Q: The target is a DUF2493 domain-containing protein from Actinomycetes: MPNVIARRADEEGPVKAASRLRPSHVLLVTGARSWNNEAYMRASFRDTWQAWGPSNVTHPLLLSGHCPADRLGRGADAMAEKLWELAGFEVFPVPADWKAHGRRAGFVRNQQMVDVVVSLRARGSVVRCLAYLDLCRKPACFQRANEQLMPQLAGHFSHGTVDCRAAAVRAGLETLDVVSPSLVPV

The starting binder is a nanobody, numbered sequentially along its chain: EVQLVESGGGVVQPGRSLRLSCAASGFTLSSYGMHWVRQAPGKGLEWIGNIGIRGSTRYNPSLKSLVTISRDDSTNTLYLQMNSLRAEDTAIYYCARPNPGDPFFEMGPSEFDSWGKGTLVTVSS

Predicted complex (target, then binder):
Amino acid sequence: MPNVIARRADEEGPVKAASRLRPSHVLLVTGARSWNNEAYMRASFRDTWQAWGPSNVTHPLLLSGHCPADRLGRGADAMAEKLWELAGFEVFPVPADWKAHGRRAGFVRNQQMVDVVVSLRARGSVVRCLAYLDLCRKPACFQRANEQLMPQLAGHFSHGTVDCRAAAVRAGLETLDVVSPSLVPV
Amino acid sequence: EVQLVESGGGVVQPGRSLRLSCAASGFTLSSYGMHWVRQAPGKGLEWIGNIGIRGSTRYNPSLKSLVTISRDDSTNTLYLQMNSLRAEDTAIYYCARPNPGDPFFEMGPSEFDSWGKGTLVTVSS
């Protein structure tokens, strides 16, 4: 089957397209466009693999929003796709359709991703969602982060990641946070 | 017993093409993401690319236009096609199988559970 759902935008939706795949295990990735911590992502992939039991994983599948890396090479989607493909495993990208949905495209795509994973779980796939969250631990960033813990801050940081994570949790998907301590002291 | 045997190396003139083979025995090649790696004299290992279990390929960006990885499942053989060879492509070329218990470990000799013995490619006038 095709590797990119967007190249077939005039066809069926992603739930039906994915129904032709029979993955044993599905990893849904959502995360910051600023994510740059490859070591932590690699560790979370390893932890997931061990939790699934390597001998049980006959057809691992990654679902990603297919956001391209920024000009600095950062981004959770692109990094996840790279690591998954380097391991030799299949990616099912679900890019946002900006022409069809405008400003809401990211939110629609996030719900589509969750719907795909729910559908695959219903057919027997073992599933997990990993949410990659950047924490800045520098003193200045730590102070800004504390100020941004107020209710209105949720609307300012990583709307797409928070939205997708929330949809996954609402759907009852096992959802784990991966927090990067990069430059911020713990 | 898992074995990987590379072949097809030799002395070749700059600008020419060369195809390397990697014969696998003791396992089904298409059940693993397989890699090509090379080591130039006095240098560290350089990753060339891989082919996934469903046939997708990924390449080192510096080599992307010069190399193609393919696989023949009926003969359990992995291939590396190299074009427009240059003197800096002189190296020992290896195929490698990742550790199935930990496929997400960083690239390096300890990350792969099986290596071929390599085949030498010398690009020389």

Where do they meet?

A: All structures and outcomes here come from computation, not measurement. The site includes target helices carrying Arg42 to Pro54 and Lys82 to Ala87, and the loop from Gly88 to Glu90. The nanobody's CDR3 reaches both helical stretches, while CDR2 lies along the second and the loop.

Q: Binder Pro103 rests against target Trp49 and Phe89. Does Pro103→Gln leave binding better or worse?

A: Far worse, by prediction. The variant has no reliable docked arrangement. Proline probably both shapes CDR3 and fits these aromatic rings, which a flexible, polar glutamine would do poorly.

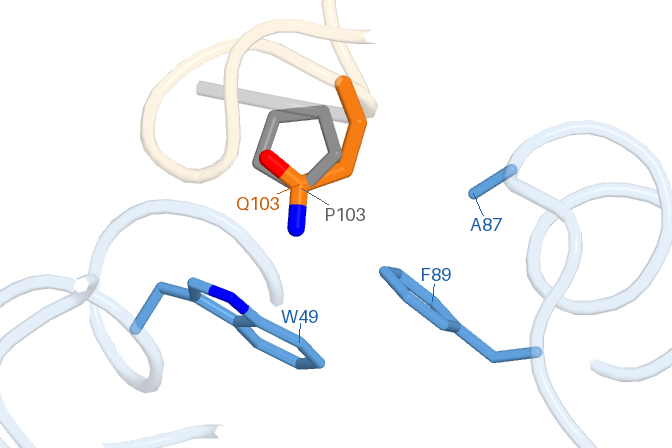
Pro103→Gln is shown with the old side chain in gray, the new one in orange, and target Trp49, Ala87 and Phe89 in blue. Throughout, dashed lines are the polar contacts of just the one model drawn; the text follows the consensus of the predictions, so the two can differ.

Q: How does Pro103→Leu, at that same aromatic contact, change binding?

A: It sharply erodes predicted binding, again leaving the binder's placement uncertain. Being hydrophobic is apparently not enough, which points to proline's shape or rigidity. The starting design remains the parent sequence.

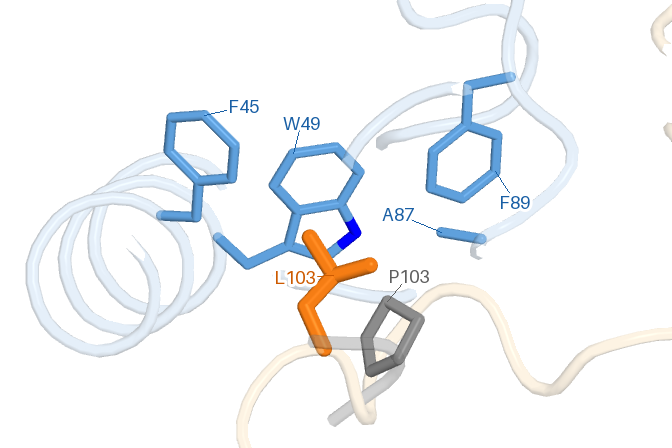
Pro103→Leu is shown with target Phe45, Trp49, Ala87 and Phe89.

Q: Binder Phe105 hydrogen-bonds through its backbone to target Arg42. Is binding preserved, improved or reduced following Phe105→Ala?

A: Greatly improved in the prediction, and this becomes the parent sequence. Alanine keeps the backbone bond. Elsewhere, binder Ile53 gains contact with target Phe89, and binder Phe104 loses contact with target Arg46. The large ring may have hindered the loop's fit, though the contacts do not explain so large a gain.

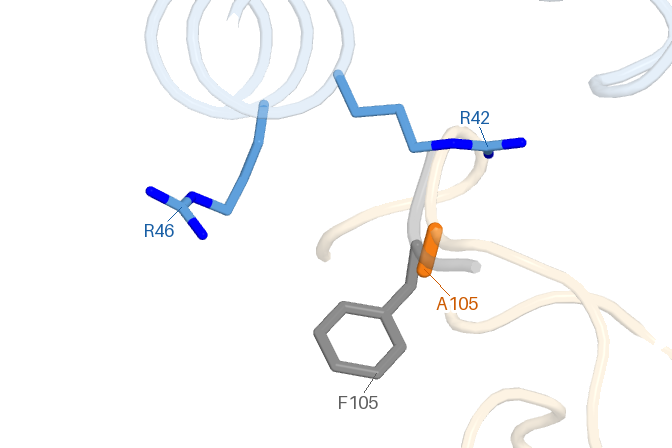
Phe105→Ala is shown with target Arg42 and Arg46.

Q: In CDR2, Ile53 shares a backbone hydrogen bond with target Gly88 and touches Phe89, while binder Ser56 has no lasting contact. Is Ile53→Thr + Ser56→Ile predicted to be the better binder?

A: No, it is predicted worse and is dropped. Thr53 keeps both interactions and Ile56 finds no partner, so the contacts reveal neither the cause nor the mutation responsible.

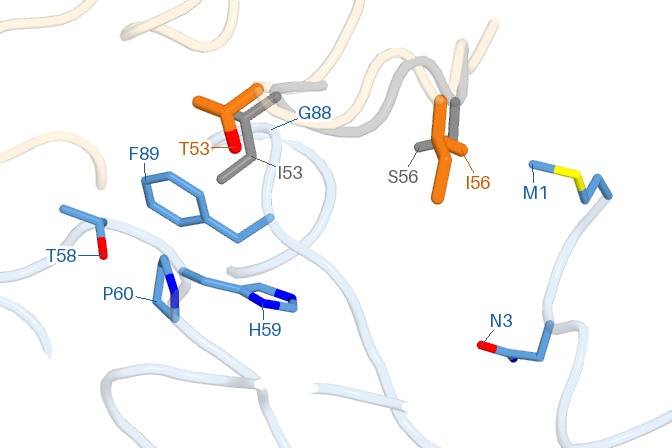
Ile53→Thr + Ser56→Ile is shown with target residues including His59, Gly88 and Phe89.

Q: Binder Arg54 lies against target His59 and Glu90, and binder Pro103 against target Trp49 and Phe89. With Arg54→Ala + Pro103→Leu, would binding get stronger?

A: No, it is expected to weaken severely, and no dependable complex emerges. Leucine at 103 is already damaging alone and could account for this, so the effect of removing Arg54 stays unknown. Neither mutation is kept.

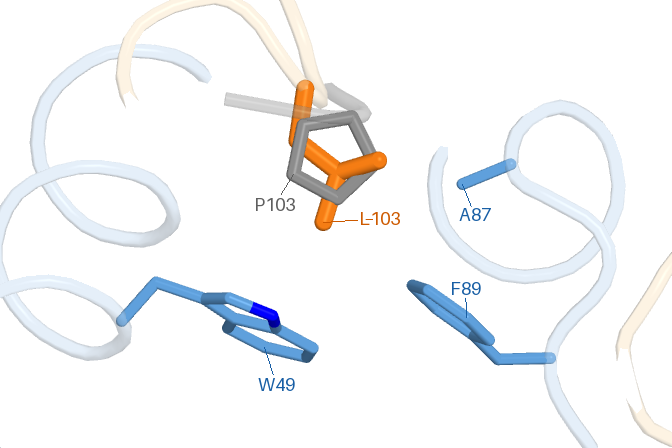
Pro103→Leu is shown with target Trp49, Ala87 and Phe89.

Q: In CDR3, Pro98 makes no consistent contact, and the Ala105 backbone bonds to target Arg42. Is Pro98→Val + Ala105→Gln better, worse or the same as the parent sequence?

A: Better, as modelled, and both mutations carry forward. Val98 meets target Ala87, and Gln105 retains the backbone bond. Binder His35 and Asn50 now nestle against target Leu86, though Asn50 loses its hydrogen bond there. Binder Arg54 trades contact with target His59 for a salt bridge to Glu90, and binder Asp102 stops packing against target Arg46. Valine may add a useful small hydrophobic contact, but neither mutation is tested alone.

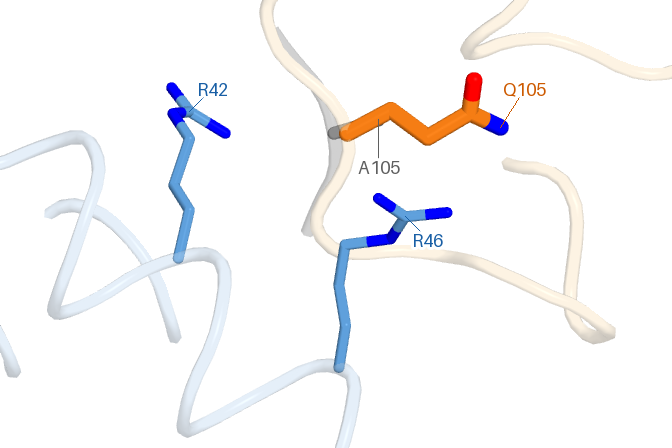
Ala105→Gln is shown with target Arg42 and Arg46.

Q: Binder Gln105 holds that backbone bond to target Arg42. With Gln105→Trp, does the nanobody bind the target more or less tightly than the parent sequence does?

A: Less tightly, by prediction, so glutamine stays. Tryptophan leans on target Arg46, but the bond to Arg42 disappears. Together with the phenylalanine result, this suggests that a bulky aromatic suits the position poorly.

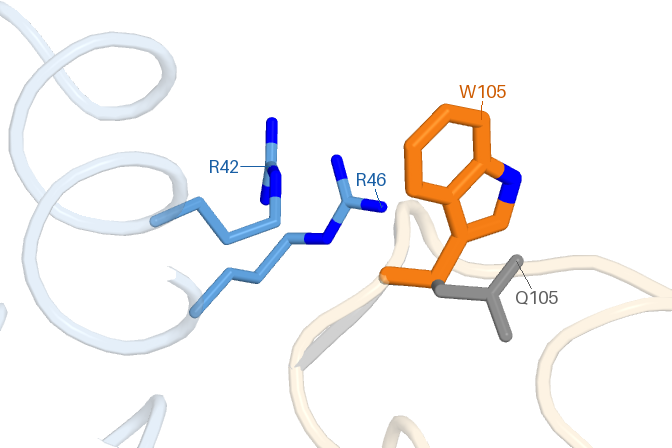
Gln105→Trp is shown with target Arg42 and Arg46.

Q: Glu111 in CDR3 has no stable partner on the target. What does Glu111→Phe do to binding?

A: It boosts predicted binding and joins the parent sequence. Phe111 only grazes target Leu86, while binder Phe104 gains contact with target Leu83. Replacing a charge with a nonpolar ring near these leucines may help CDR3 settle, so the benefit could be largely indirect.

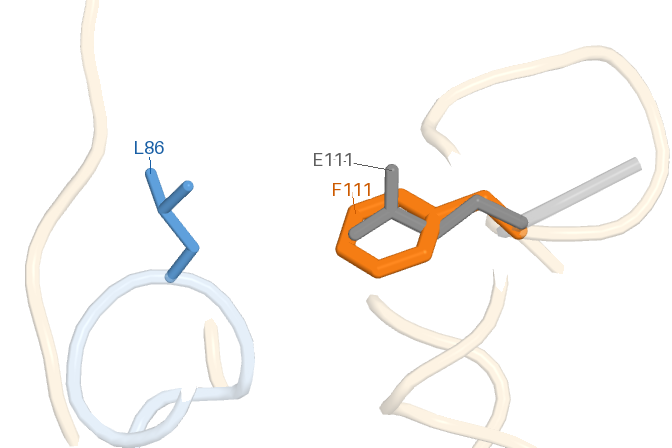
Glu111→Phe is shown with target Leu86.

Q: Gly33 in CDR1 just brushes target Ala87 and Gly88. Does Gly33→Tyr preserve, improve or reduce binding?

A: Computed binding is greatly reduced, and glycine stays. Tyrosine presses against target Gly88 and Phe89, but binder Ile53 loses its backbone bond to Gly88, and binder His35 and Asn50 lose their packing against target Leu86. The added bulk probably wedges the surfaces apart.

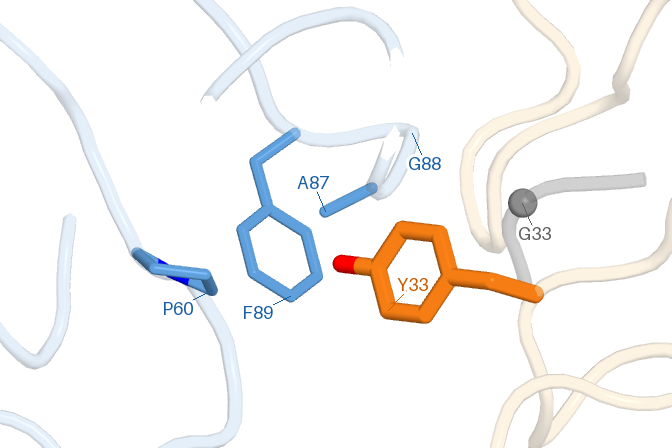
Gly33→Tyr is shown with target Pro60, Ala87, Gly88 and Phe89.

Q: Binder Gly33 sits by target Ala87 and Gly88, and binder Gly101 bonds through its backbone to target Gln50. Would Gly33→Ile + Gly101→Tyr strengthen binding?

A: No, it is predicted to weaken it greatly, so the pair is discarded. Tyr101 keeps the backbone bond and reaches target Pro54. Ile33 contacts target Gly88 and Phe89, and the same neighbouring interactions vanish as with Tyr33. That repetition suggests crowding at position 33.

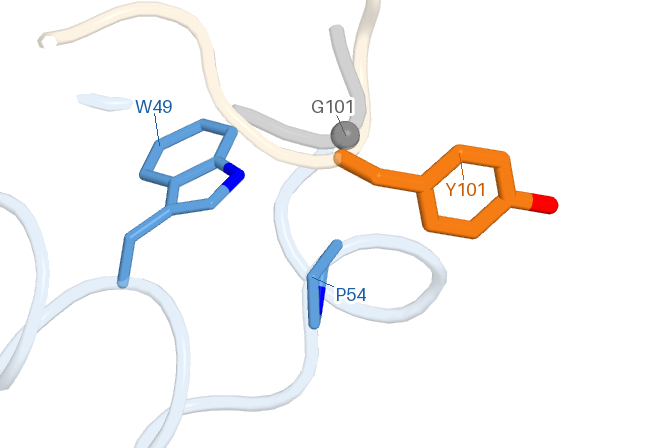
Gly101→Tyr is shown with target Trp49 and Pro54.

Q: Binder Ile53 pairs backbone to backbone with target Gly88. Is Ile53→Met better, worse or the same?

A: About the same in the prediction, so isoleucine remains. Methionine keeps the bond and adds contact with target Phe89, to no evident benefit. Either hydrophobic side chain seems able to support the backbone pairing.

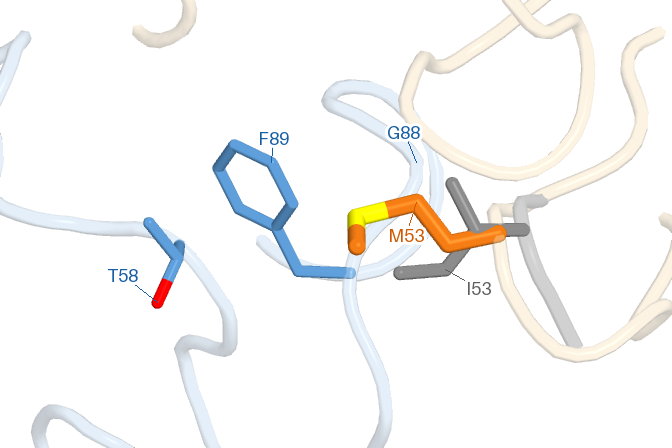
Ile53→Met is shown with target Thr58, Gly88 and Phe89.

Q: Binder Gly101 offers its backbone to target Gln50. Does Gly101→Leu leave binding better or worse?

A: Neither; predicted binding looks about equal, and the parent sequence stands. The hydrogen bond survives and leucine adds no contact, suggesting there is spare room here.

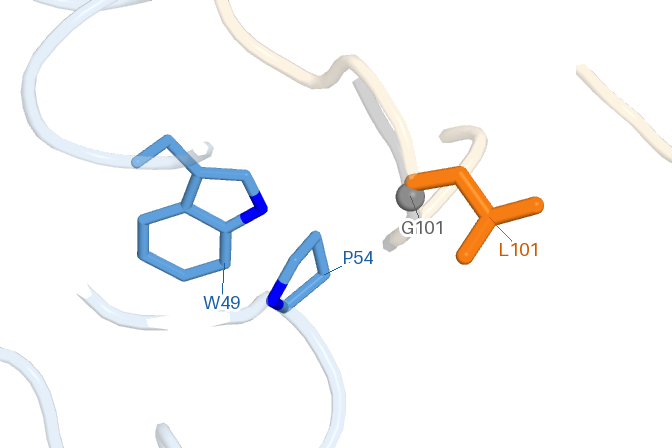
Gly101→Leu is shown with target Trp49 and Pro54.

Q: How does Gly101→Tyr alone, at that same backbone contact, change binding?

A: It leaves modelled binding essentially as is and is not adopted. Tyrosine keeps the bond to target Gln50 and touches Pro54. Its harmlessness here points to Gly33→Ile as the damaging half of the earlier pair.

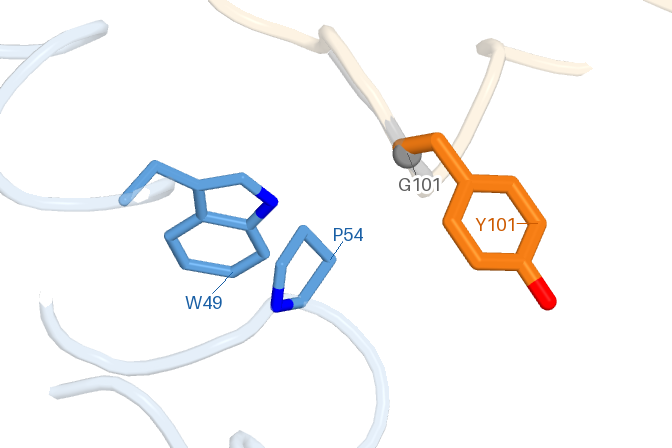
Gly101→Tyr is shown with target Trp49 and Pro54.

Q: Binder Asp102 forms a salt bridge with target Arg46, and binder Pro103 sits against target Trp49 and Phe89. Is binding preserved, improved or reduced after Asp102→Glu + Pro103→Val?

A: Heavily reduced, by prediction, so neither is kept. Valine still touches both rings, but Glu102 loses the salt bridge. The backbone bonds from binder Pro100 and Gly101 to target Trp49 and Gln50 go too, as does the contact of binder Val98 with target Ala87. Binder Phe104 gains a backbone bond to target Arg46, and binder Met107 meets target Leu86. The loop probably shifts, and either mutation could contribute.

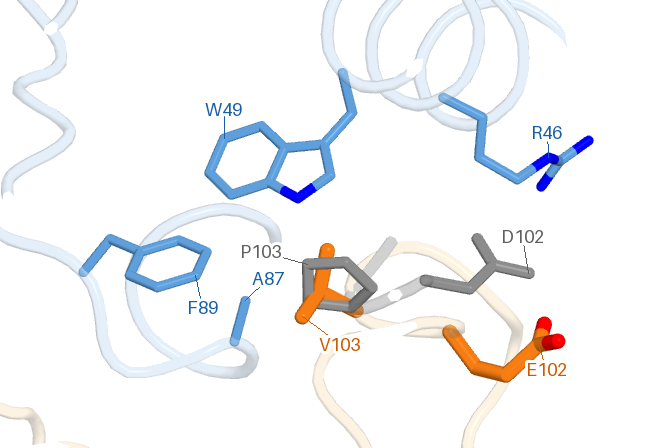
Asp102→Glu + Pro103→Val is shown with target Arg46, Trp49, Ala87 and Phe89.

Q: Binder Ser56 skims target Glu85, and the backbone of binder Pro100 bonds to target Trp49. Is Ser56→Asp + Pro100→Tyr predicted to be the better binder?

A: No, it is predicted comparable, and the parent sequence is unchanged. Asp56 lightly touches target Phe89. Tyr100 keeps the backbone bond, lies against target Trp49 and Phe89, and hydrogen-bonds to the backbone of target Ala87. Binder Asp102 and Phe111 gain packing, while binder Asn50 and Arg58 lose some. The gains and losses may cancel.

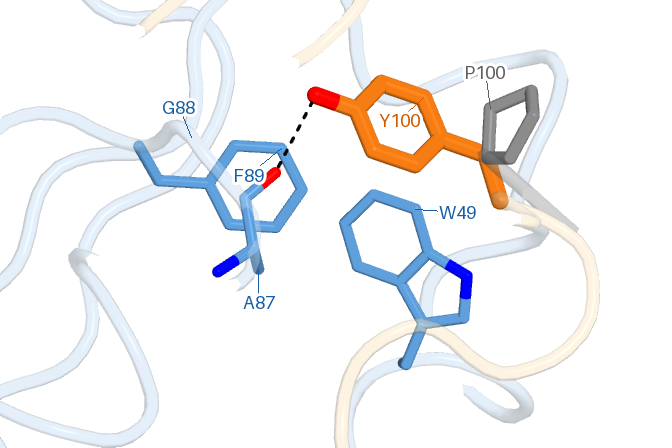
Pro100→Tyr is shown with target Trp49, Ala87, Gly88 and Phe89.

Q: Binder Phe104 sits among target Phe45, Trp49, Leu83, Trp84, Ala87 and Phe89, with its backbone bonded to Arg42. Would Phe104→Met make binding stronger?

A: No, it is expected to weaken it, so phenylalanine stays. Methionine keeps most of these contacts but exchanges target Leu83 for Arg46, and binder Pro100 and Gly101 lose their backbone bonds. A rigid ring probably fills this aromatic pocket and steadies the loop better than a flexible chain.

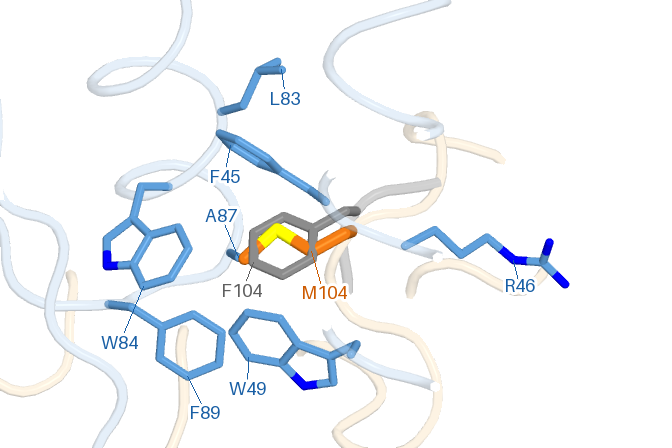
Phe104→Met is shown with target Phe45, Arg46, Trp49, Leu83, Trp84, Ala87 and Phe89.

Q: Which variant comes out best overall?

A: The one carrying Pro98→Val + Phe105→Gln + Glu111→Phe relative to the start. It is predicted to bind far better than the starting design, with a confidently modelled interface.

Its sequence is: EVQLVESGGGVVQPGRSLRLSCAASGFTLSSYGMHWVRQAPGKGLEWIGNIGIRGSTRYNPSLKSLVTISRDDSTNTLYLQMNSLRAEDTAIYYCARVNPGDPFQEMGPSFFDSWGKGTLVTVSS

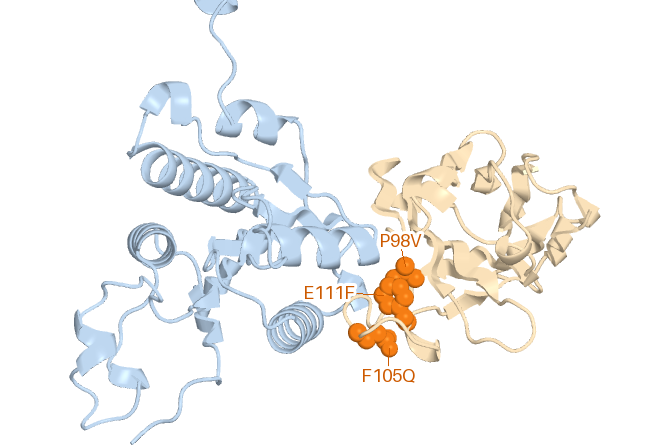
The whole complex is shown with the target in pale blue, the binder in pale orange, and the side chains that differ from the start as orange spheres.

Q: What does this target want from a binder?

A: The predictions favor a CDR3 that sets Pro103 against target Trp49 and Phe89 and places the Phe104 ring in the adjoining hydrophobic pocket. Backbone hydrogen bonds from binder positions 100, 101, 104 and 105 surround this core. The predictions also favor glycine at 33, a nonaromatic residue such as alanine or glutamine at 105, and phenylalanine at 111. Valine at 98 is favored as tested, together with Gln105.

In the best model, binder His35, Trp47 and Asn50 gather around target Leu86, and binder Arg54, Arg58 and Asp102 form salt bridges with target Glu90, Glu85 and Arg46 respectively, though no variant isolates their worth. Binder position 53 accepts isoleucine or methionine, and 101 tolerates leucine or tyrosine without gain.

The predictions argue against bulk at 33, large rings at 105, and replacing Pro103 or Phe104. Extra side-chain contact is a poor trade here when it costs the backbone hydrogen bonds already in place.